# Substitutions in a minibinder against a PssE/Cps14G family glycosyltransferase

The target is a PssE/Cps14G family polysaccharide biosynthesis glycosyltransferase from Bacteroidales.

Target sequence: MIFITVGTQPQLFKRLFDEIVRLVENGTIMDDIVAQTGFNSVNSDKIKTFDFIPSQQLLEYVNKADLIVSHGGTGSIIPALKLGKKVIGIPRLSKFGEHINDHQMDLINQLSAEGFIIPIYDIKELGPKIIESINFVPKKFVSGQSEIISKISEFINNN

Starting binder sequence: DEEIEELKEKIIKKLGQFPEDRQKEITKLLIEAIERSKNIKKVLKKFVPDLTIAVLEYQFEQEQQ

Co-folded model of the target and the binder:
């Protein structure tokens, strides 16, 4: 099952849902798809949709998923990474009216550069990247804030 | 070395997301790690991902409060 989540921002993320519908309807994606759509309308009976769901229910879908397709929000991506899930990240961009700024780009750039997620910047990459995700091995997202000091200390003590 | 300078810039930017006392503590440990290993590039490459995780967890927890 592929789980899609786009946050709760009032701006539409239409280019994502238009491409998902295209890929499902042309048979490129055969997986079961569940989407948290926010304010977006999705015109396909092949996609199970929820506009908004409680955080606990969101986490249940993330845990069941084989792949997460997410906007560039920490509230969506960090829980998925903590569960060791494969994530495709797509930043909402101001030039498309999807967000008030481009801060989601910074998160996606940072995480992809370090091997935690698969980034998408051009929506046409979505189909190919879903296929590539089968063999993607994400870097482990171990608890970091409380552990960074102990990890450096262990390195020092072992060298 | 351009790679070392790029890694330093990443480290400084990520550290700036923490309170000042946390920045000082982590910086002190990184310098000690570099001195022990005698290899600045190895240390910076090793801990850039761990620092990214720490910053993102800190930001996520601040948003929950």
């Amino acid at each position: 099952m592929i789980f899609i989540t786009v946050g709760t921002q009032p701006q539409l993320f239409k280019r994502l849902f238009d491409e998902i519908v295209r890929l499902v309807e042309n048979g490129t994606i055969m997986d079961d798809i569940v989407a948290q759509t926010g304010f977006n309308s999705v015109n396909s009976d092949k996609i199970k949709t929820f506009d908004f769901i409680p955080s606990q229910q969101l986490l249940e879908y993330v845990n069941k998923a084989d792949l997460i397709v997410s906007h560039g929000g920490t509230g969506s991506i960090i829980p998925a990474l903590k569960l060791g899930k494969k994530v495709i990240g797509i930043p909402r961009l101001s030039k498309f009216g999807e967000h008030i700024n481009d801060h989601q780009m910074d998160l996606i750039n940072q995480l992809s550069a370090e091997g935690f997620i698969i980034p998408i910047y051009d929506i046409k990459e979505l189909g190919p990247k879903i296929i590539e995700s089968i063999n993607f091995v994400p870097k482990k997202f171990v608890s970091g804030q409380s552990e960074i000091i102990s990890k450096i200390s262990e390195f020092i003590n072992n060298n | 070395d351009e790679e070392i300078e790029e890694l330093k810039e990443k480290i400084i930017k990520k550290l700036g997301q923490f309170p000042e006392d946390r920045q000082k503590e982590i910086t002190k440990l990184l310098i000690e790690a570099i001195e022990r290993s005698k290899n600045i590039k190895k240390v910076l490459k090793k801990f850039v991902p761990d620092l990214t995780i720490a910053v993102l967890e800190y930001q996520f927890e601040q948003e929950q409060q």

All structures and effects described here are a structural model's predictions, plausible but never measured.

## 1. I26D, E32V, A33M and S37L

All four substitutions fall in the binder's second helix. The starting design has no reliable placement on the target, so the old residues have no known partners.

The predicted interaction with the target suffers. The variant cannot be placed reliably either, leaving no contacts to explain the decline. The starting sequence remains the working design.

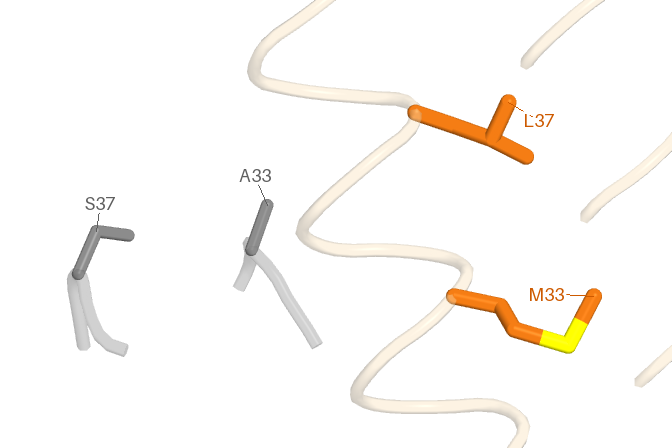
A33M and S37L, with no target residue near enough to draw; close-ups show old side chains in gray, new ones in orange and target residues in blue. Dashes in these pictures mark polar contacts in a single prediction; the text counts only contacts that most of the models share.

## 2. S37W and Y58S

A small serine in helix 2 becomes tryptophan, and a tyrosine in helix 3 becomes serine. Neither old residue has an assignable contact.

With these substitutions, the complex is expected to be less stable. Its geometry is still uncertain, so the cause is unclear. Both are dropped.

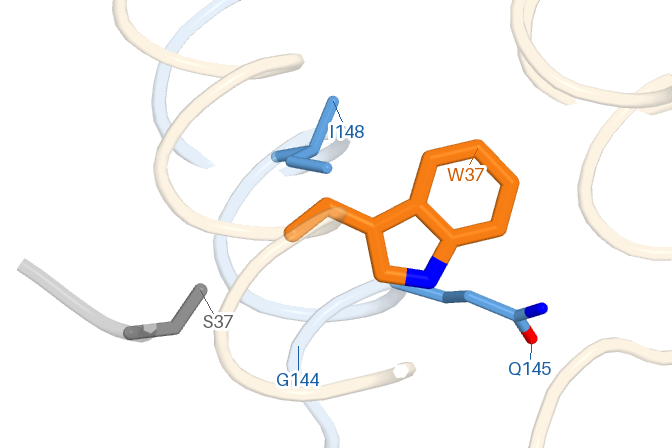
S37W with target G144, Q145 and I148.

## 3. R36K and L56Y

Position 36 in helix 2 keeps its positive charge, while position 56 in helix 3 gains an aromatic ring and a hydroxyl. Again, the old partners are unknown.

This variant plausibly binds better in the model, and it becomes the working design. The binder now adopts a well-defined position. K36 rests against target I156, while Y56 packs against target L107 and Q110 and hydrogen-bonds to the latter. Tyrosine seems suited to a patch that mixes nonpolar and polar groups, although its effect cannot be separated from the lysine's.

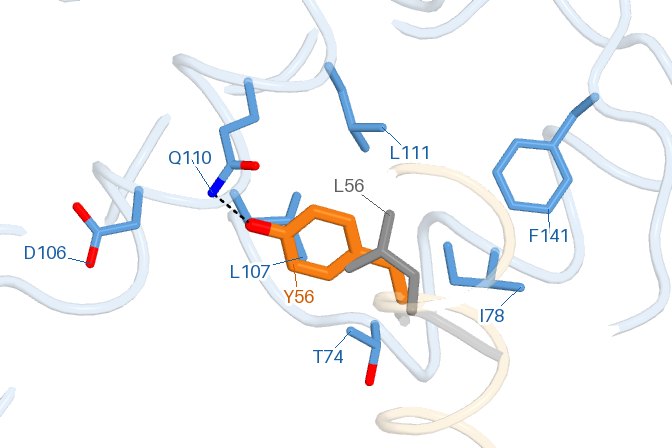
L56Y among target residues including L107, Q110 and L111.

## 4. S37G, K42L, F47V and Y58F

Binder S37 in helix 2 lies against target F155. In helix 3, K42 grazes the same ring, F47 spans target K151, I152 and F155, and Y58 leans on target Q145.

The variant is predicted to bind far less tightly than the working design, and it is discarded. No dependable placement survives. Valine probably cannot cover the surface that F47 does, and glycine may weaken helix 2, but any of the four could contribute.

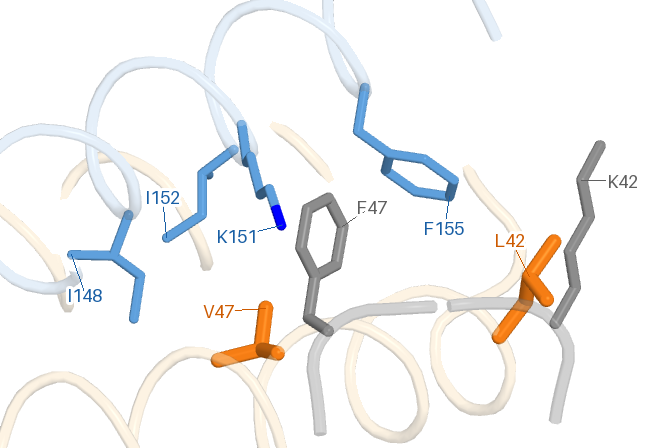
F47V and K42L beside target I148, K151, I152 and F155.

## 5. F18L, L29M, K46R and E61V

Binder L29 in helix 2 sits against target I149 and I152, and K46 in helix 3 against target F155. F18, in a binder loop, and E61, in helix 3, only brush target Q145.

The modelled interaction suffers badly, and the binder's position becomes uncertain. These substitutions are mostly conservative, yet similar chemistry does not guarantee a similar fit: flexible methionine may match the two isoleucines less well than branched leucine. The cause is not isolated, and none is kept.

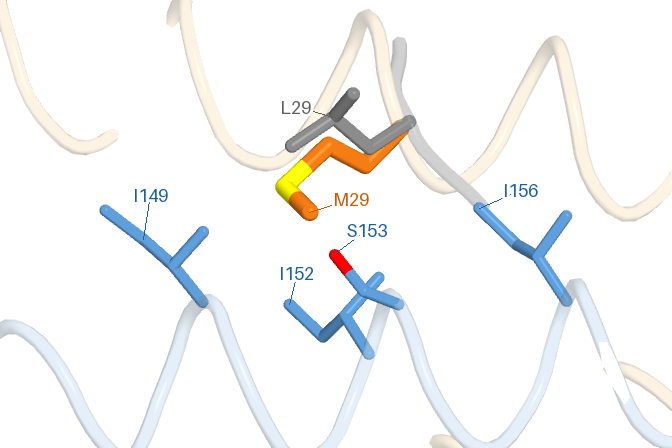
L29M facing target I149, I152, S153 and I156.

## 6. V48M and L51V

Both positions are in binder helix 3. V48 makes marginal contact with target E114, as L51 does with target I148.

With the pair in place, the computed complex is more stable, and both enter the working design. M48 still only skims target E114, but the smaller V51 packs properly against target I148. Binder I26 also reaches I148, while binder A54 loses its packing there. A shorter side chain may let the helices settle differently around this isoleucine.

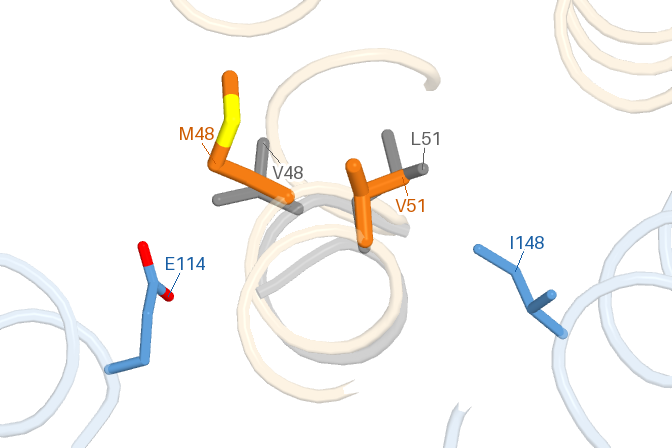
L51V and V48M with target I148 and E114.

## 7. F18V and E57L

In the binder's loop, F18 now packs against target Q145. E57 in helix 3 forms a salt bridge with target K82 and packs against K82, F141 and S143. It also hydrogen-bonds to target S143 and the backbone of G144 and Q145.

The model suggests much worse binding, with no settled arrangement of the two chains. Leucine can make none of the glutamate's polar bonds, which is a likely cause, though losing the F18 ring may add to it. The working design stands.

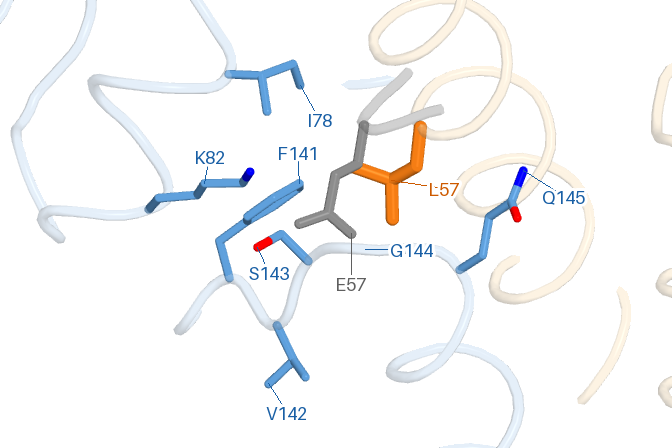
E57L near target K82, F141, S143, G144 and Q145.

## 8. E57D and E61L

In helix 3, binder E57, the partner of target K82 and the S143–Q145 stretch, is shortened by one carbon. Binder E61, which now hydrogen-bonds to target Q145, becomes nonpolar.

Predicted binding is tighter than for the working design, so both substitutions are carried forward. D57 keeps the K82 salt bridge and the G144 backbone bond but gives up the other contacts. L61 has no lasting partner, and binder A54 leaves target G144. These losses do not explain the gain. Set beside E57L, however, the result suggests that the carboxylate matters more than the side chain's length.

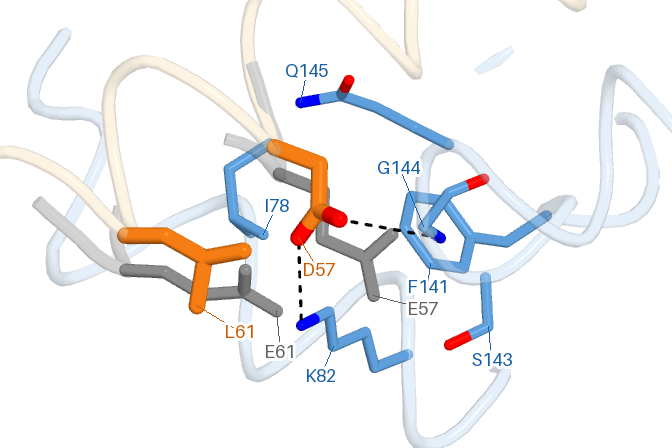
E57D and E61L near target K82, S143, G144 and Q145.

## 9. L29N and F47N

Two hydrophobic binder residues become asparagine. L29 in helix 2 covers target I149 and I152, and F47 in helix 3 covers target K151, I152 and F155.

The interaction is predicted to suffer severely, and the binder loses its defined position. Both old residues meet target I152, so small polar amides probably leave this greasy surface poorly covered from two sides. Neither is retained.

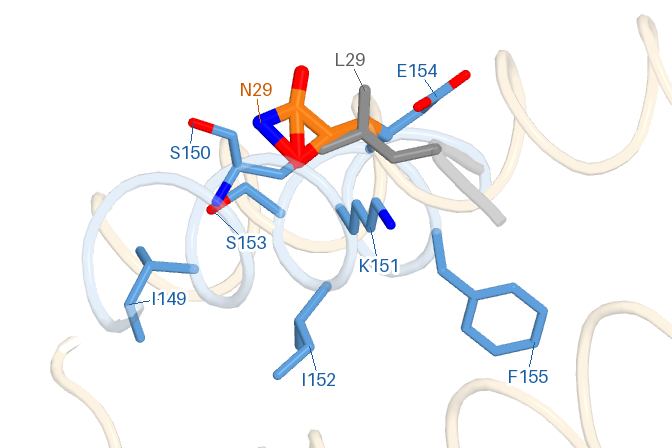
L29N opposite the target stretch from I149 to F155.

## 10. R22M and L29Q

In binder helix 2, R22 hydrogen-bonds to target Q145 and packs against Q145 and I149. L29 contacts target I149 and I152.

Should the binder acquire both substitutions, the complex is expected to be far less stable. The model offers no trustworthy placement. Methionine cannot reproduce arginine's hydrogen bond, and glutamine brings a polar group to two isoleucines. Either could be responsible, and both are rejected.

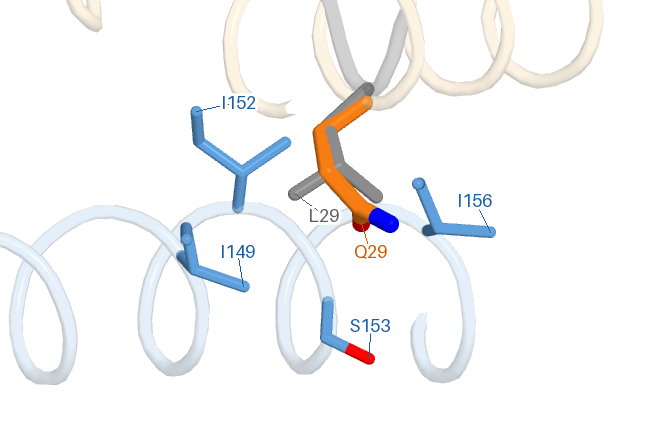
L29Q with target I149, I152, S153 and I156.

## 11. L30M and E32M

Two residues in binder helix 2 become methionine. L30 packs against target I152, and E32 against target I156.

The computed result is weaker binding, so the working design is unchanged. Each methionine keeps its predecessor's partner, but farther away, binder T52 loses its packing on target Q110 and binder Y56 on target T74. A small shift of the whole binder may be responsible.

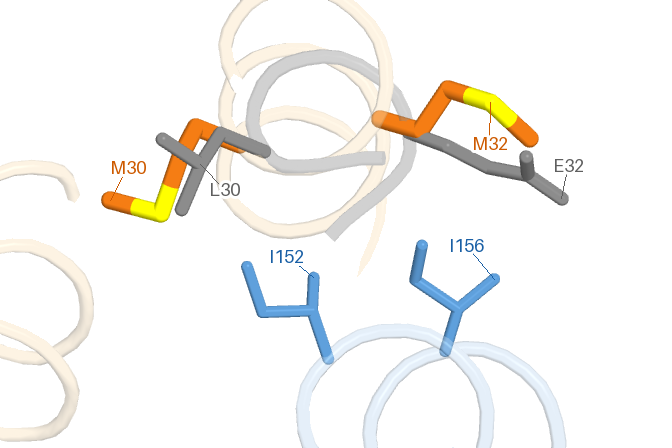
L30M and E32M against target I152 and I156.

## 12. L29F and A54P

Binder L29, lying against target I149 and I152, is enlarged to an aromatic ring. A54 in helix 3, in light contact with target Q145 and I148, becomes proline.

The variant is modelled to bind far less tightly, lacks a clear placement and is set aside. Proline has no backbone NH and probably disrupts helix 3. Phenylalanine may also crowd the isoleucines, but the proline makes that hard to judge.

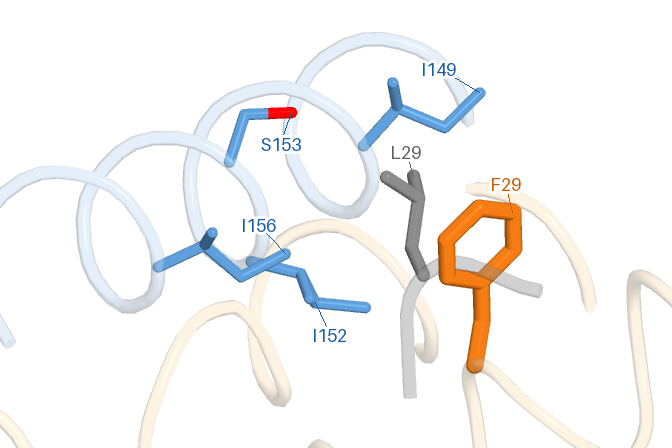
L29F beside target I149, I152, S153 and I156.

## 13. T52H and D57I

In binder helix 3, T52 packs against target Q110 and E114. D57 holds the salt bridge to target K82 and the hydrogen bond to the target's G144 backbone.

The predicted interaction suffers greatly, and no convincing complex emerges. As with E57L, a hydrocarbon replaces the carboxylate, which strengthens the case for an acid here. Histidine may also be too bulky for position 52. Both are dropped.

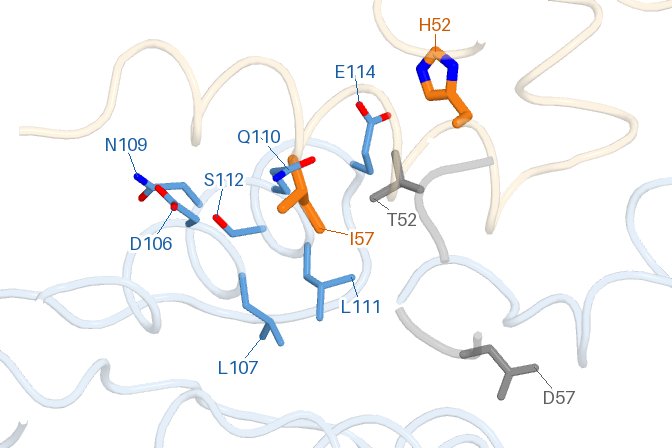
The D57I and T52H variant, with target residues including L107, Q110, L111 and E114.

## 14. K14L, K42F, I53A and F60Y

Binder K14 in helix 1 hydrogen-bonds to target Q110. In helix 3, K42 grazes target F155, I53 packs against target F116 and F141, and F60 lies across target T74, G75, I78 and P79.

Given all four, the complex is predicted to be more stable, and this becomes the working design. L14 packs against target Q110, F42 makes fuller contact with target F155, A53 retains only target F141, and Y60 keeps all four partners.

Nearby, binder T52 gains a hydrogen bond to target Q110 and contact with F116, and binder K10 also packs against Q110. Binder Y56 loses its Q110 bond and its T74 contact. Aromatic packing at 42 and extra room beside T52 could both help, but neither is tested alone.

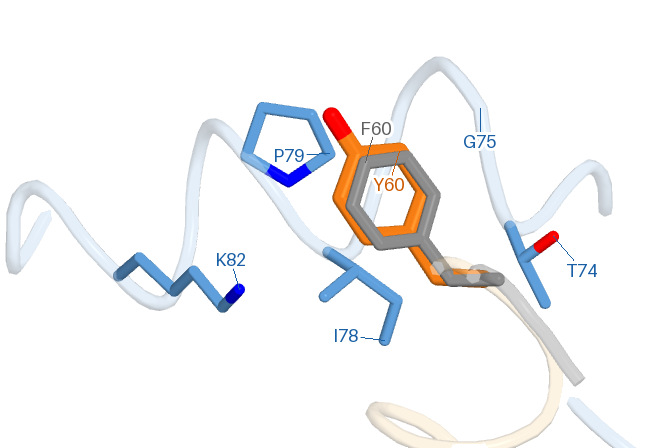
F60Y against target T74, G75, I78, P79 and K82.

## 15. E32I and V51L

Binder E32 in helix 2 touches target I156. V51 in helix 3, packed against target I148, reverts to leucine.

Modelled binding is about the same, and the working design is kept. I32 still meets target I156, whereas L51 only skims I148. Binder I26 and D50 lose their packing on I148 as binder F47 gains it. The exchanges may cancel, or a more hydrophobic position 32 may offset a poorer fit at 51.

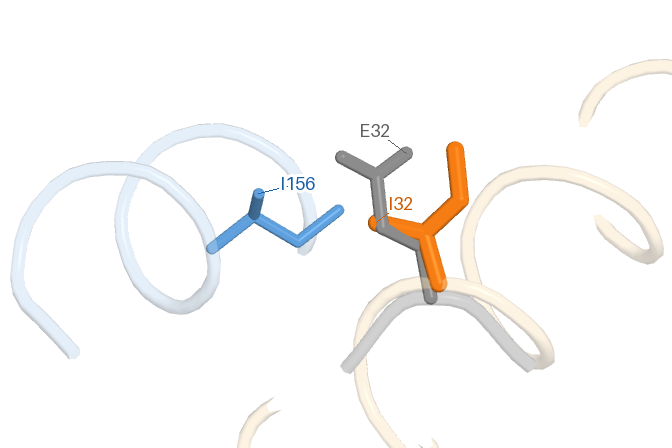
E32I next to target I156.

## 16. K10Q and V55A

Binder K10 in helix 1 packs against target Q110 and forms a salt bridge with target E114. V55 in helix 3 has no consistent target contact.

This variant is expected to bind about as tightly as the working design and is not adopted. Q10 hydrogen-bonds to target Q110, and A55 remains without a partner. Binder A53 and D57 pick up contacts with target S143, and D57 with I78, while binder I26 leaves target I148 and Y56 leaves L111. The E114 salt bridge appears replaceable.

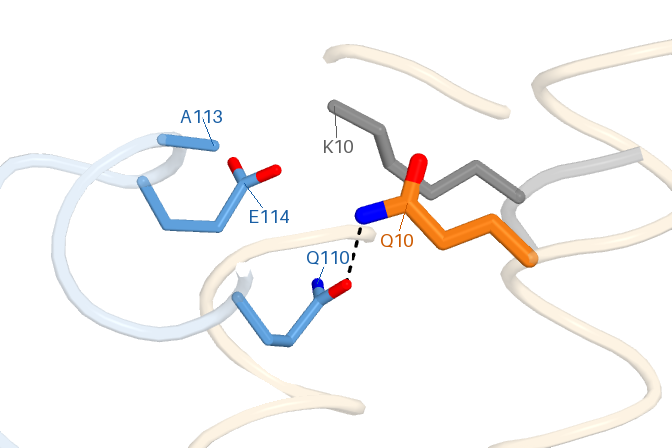
K10Q with target Q110, A113 and E114.

## 17. F18W, L30K, M48V and L61V

The binder's loop residue F18 packs against target Q145, and L30 in helix 2 against target I152. In helix 3, M48 rests on target E114 and L61 brushes target K82.

The computed interaction suffers heavily, leaving the binder without a reliable position. Placing a charged lysine against target I152 is a likely cause, though three other substitutions accompany it. None is carried forward.

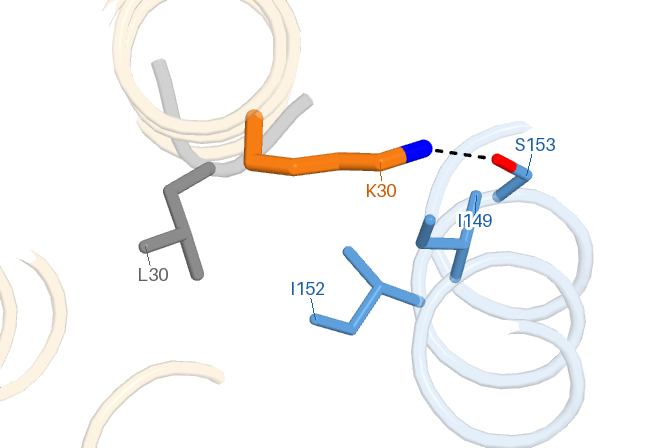
L30K facing target I149, I152 and S153.

## 18. E2A and V51L

Binder E2, at the start of helix 1, has no steady partner on the target. V51 in helix 3 packs against target I148.

With both substitutions, the complex is predicted to be less stable, and the working design stays. A2 makes no steady contact, and L51 again only skims target I148. Binder I26 loses I148, and binder K10 and L14 stop packing against target Q110. Every comparison at 51 shows valine meeting I148 more closely, although E2A could contribute indirectly to this decline.

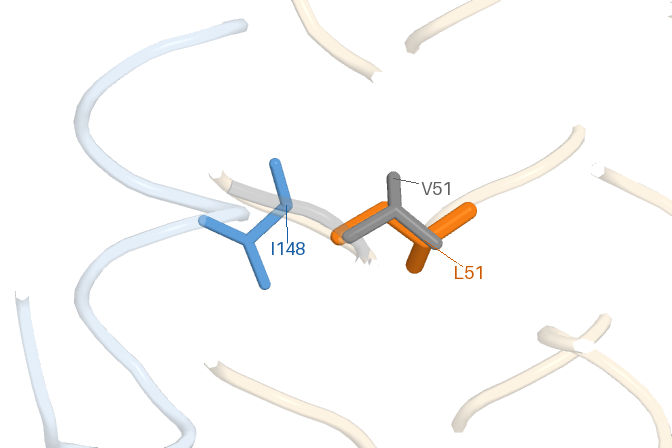
V51L beside target I148.

## The final design and what the target favors

The best design is variant 14, which carries K14L, R36K, K42F, V48M, L51V, I53A, L56Y, E57D, F60Y and E61L. It is predicted to bind far better than the starting design, through a confidently modelled interface.

Final binder sequence: DEEIEELKEKIIKLLGQFPEDRQKEITKLLIEAIEKSKNIKFVLKKFMPDVTAAVYDYQYLQEQQ

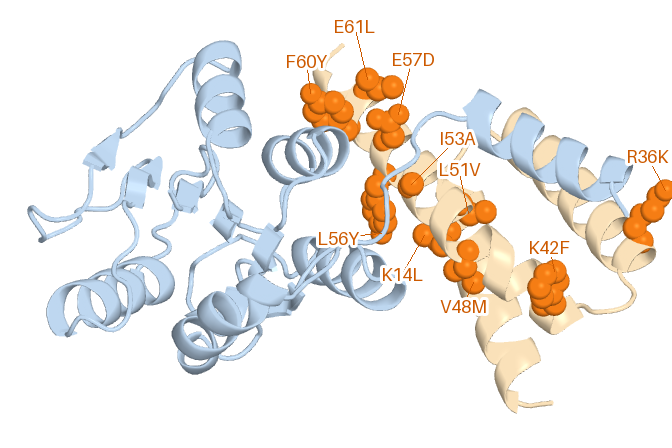
The final complex, with the target in pale blue, the binder in pale orange and side chains that differ from the start as orange spheres.

Because every variant combines substitutions, individual preferences are inferences. The predictions favor hydrophobic cover for the target helix bearing I148, I149, I152, F155 and I156. The binder supplies it with leucines at 29 and 30, phenylalanines at 42 and 47, and I26 and a compact V51 against I148. At the edge, binder D50 pairs with target K151, while binder F18 and R22 meet target Q145.

The predictions also favor an acid at binder position 57, reaching target K82 and the G144 backbone. Beside it, aromatic residues fit well: binder Y56 on target L107, Q110 and L111, and binder Y60 on target T74, G75, I78 and P79. Small binder residues, T52 and A53, sit against target F116 and F141 respectively, with T52 also hydrogen-bonding to target Q110.

The model argues against nonpolar residues at binder position 57, polar or charged ones facing target I152, a smaller side chain at 47, and proline within helix 3. Binder F18 and L29 are best left as they are, since every variant replacing either is predicted to bind far worse.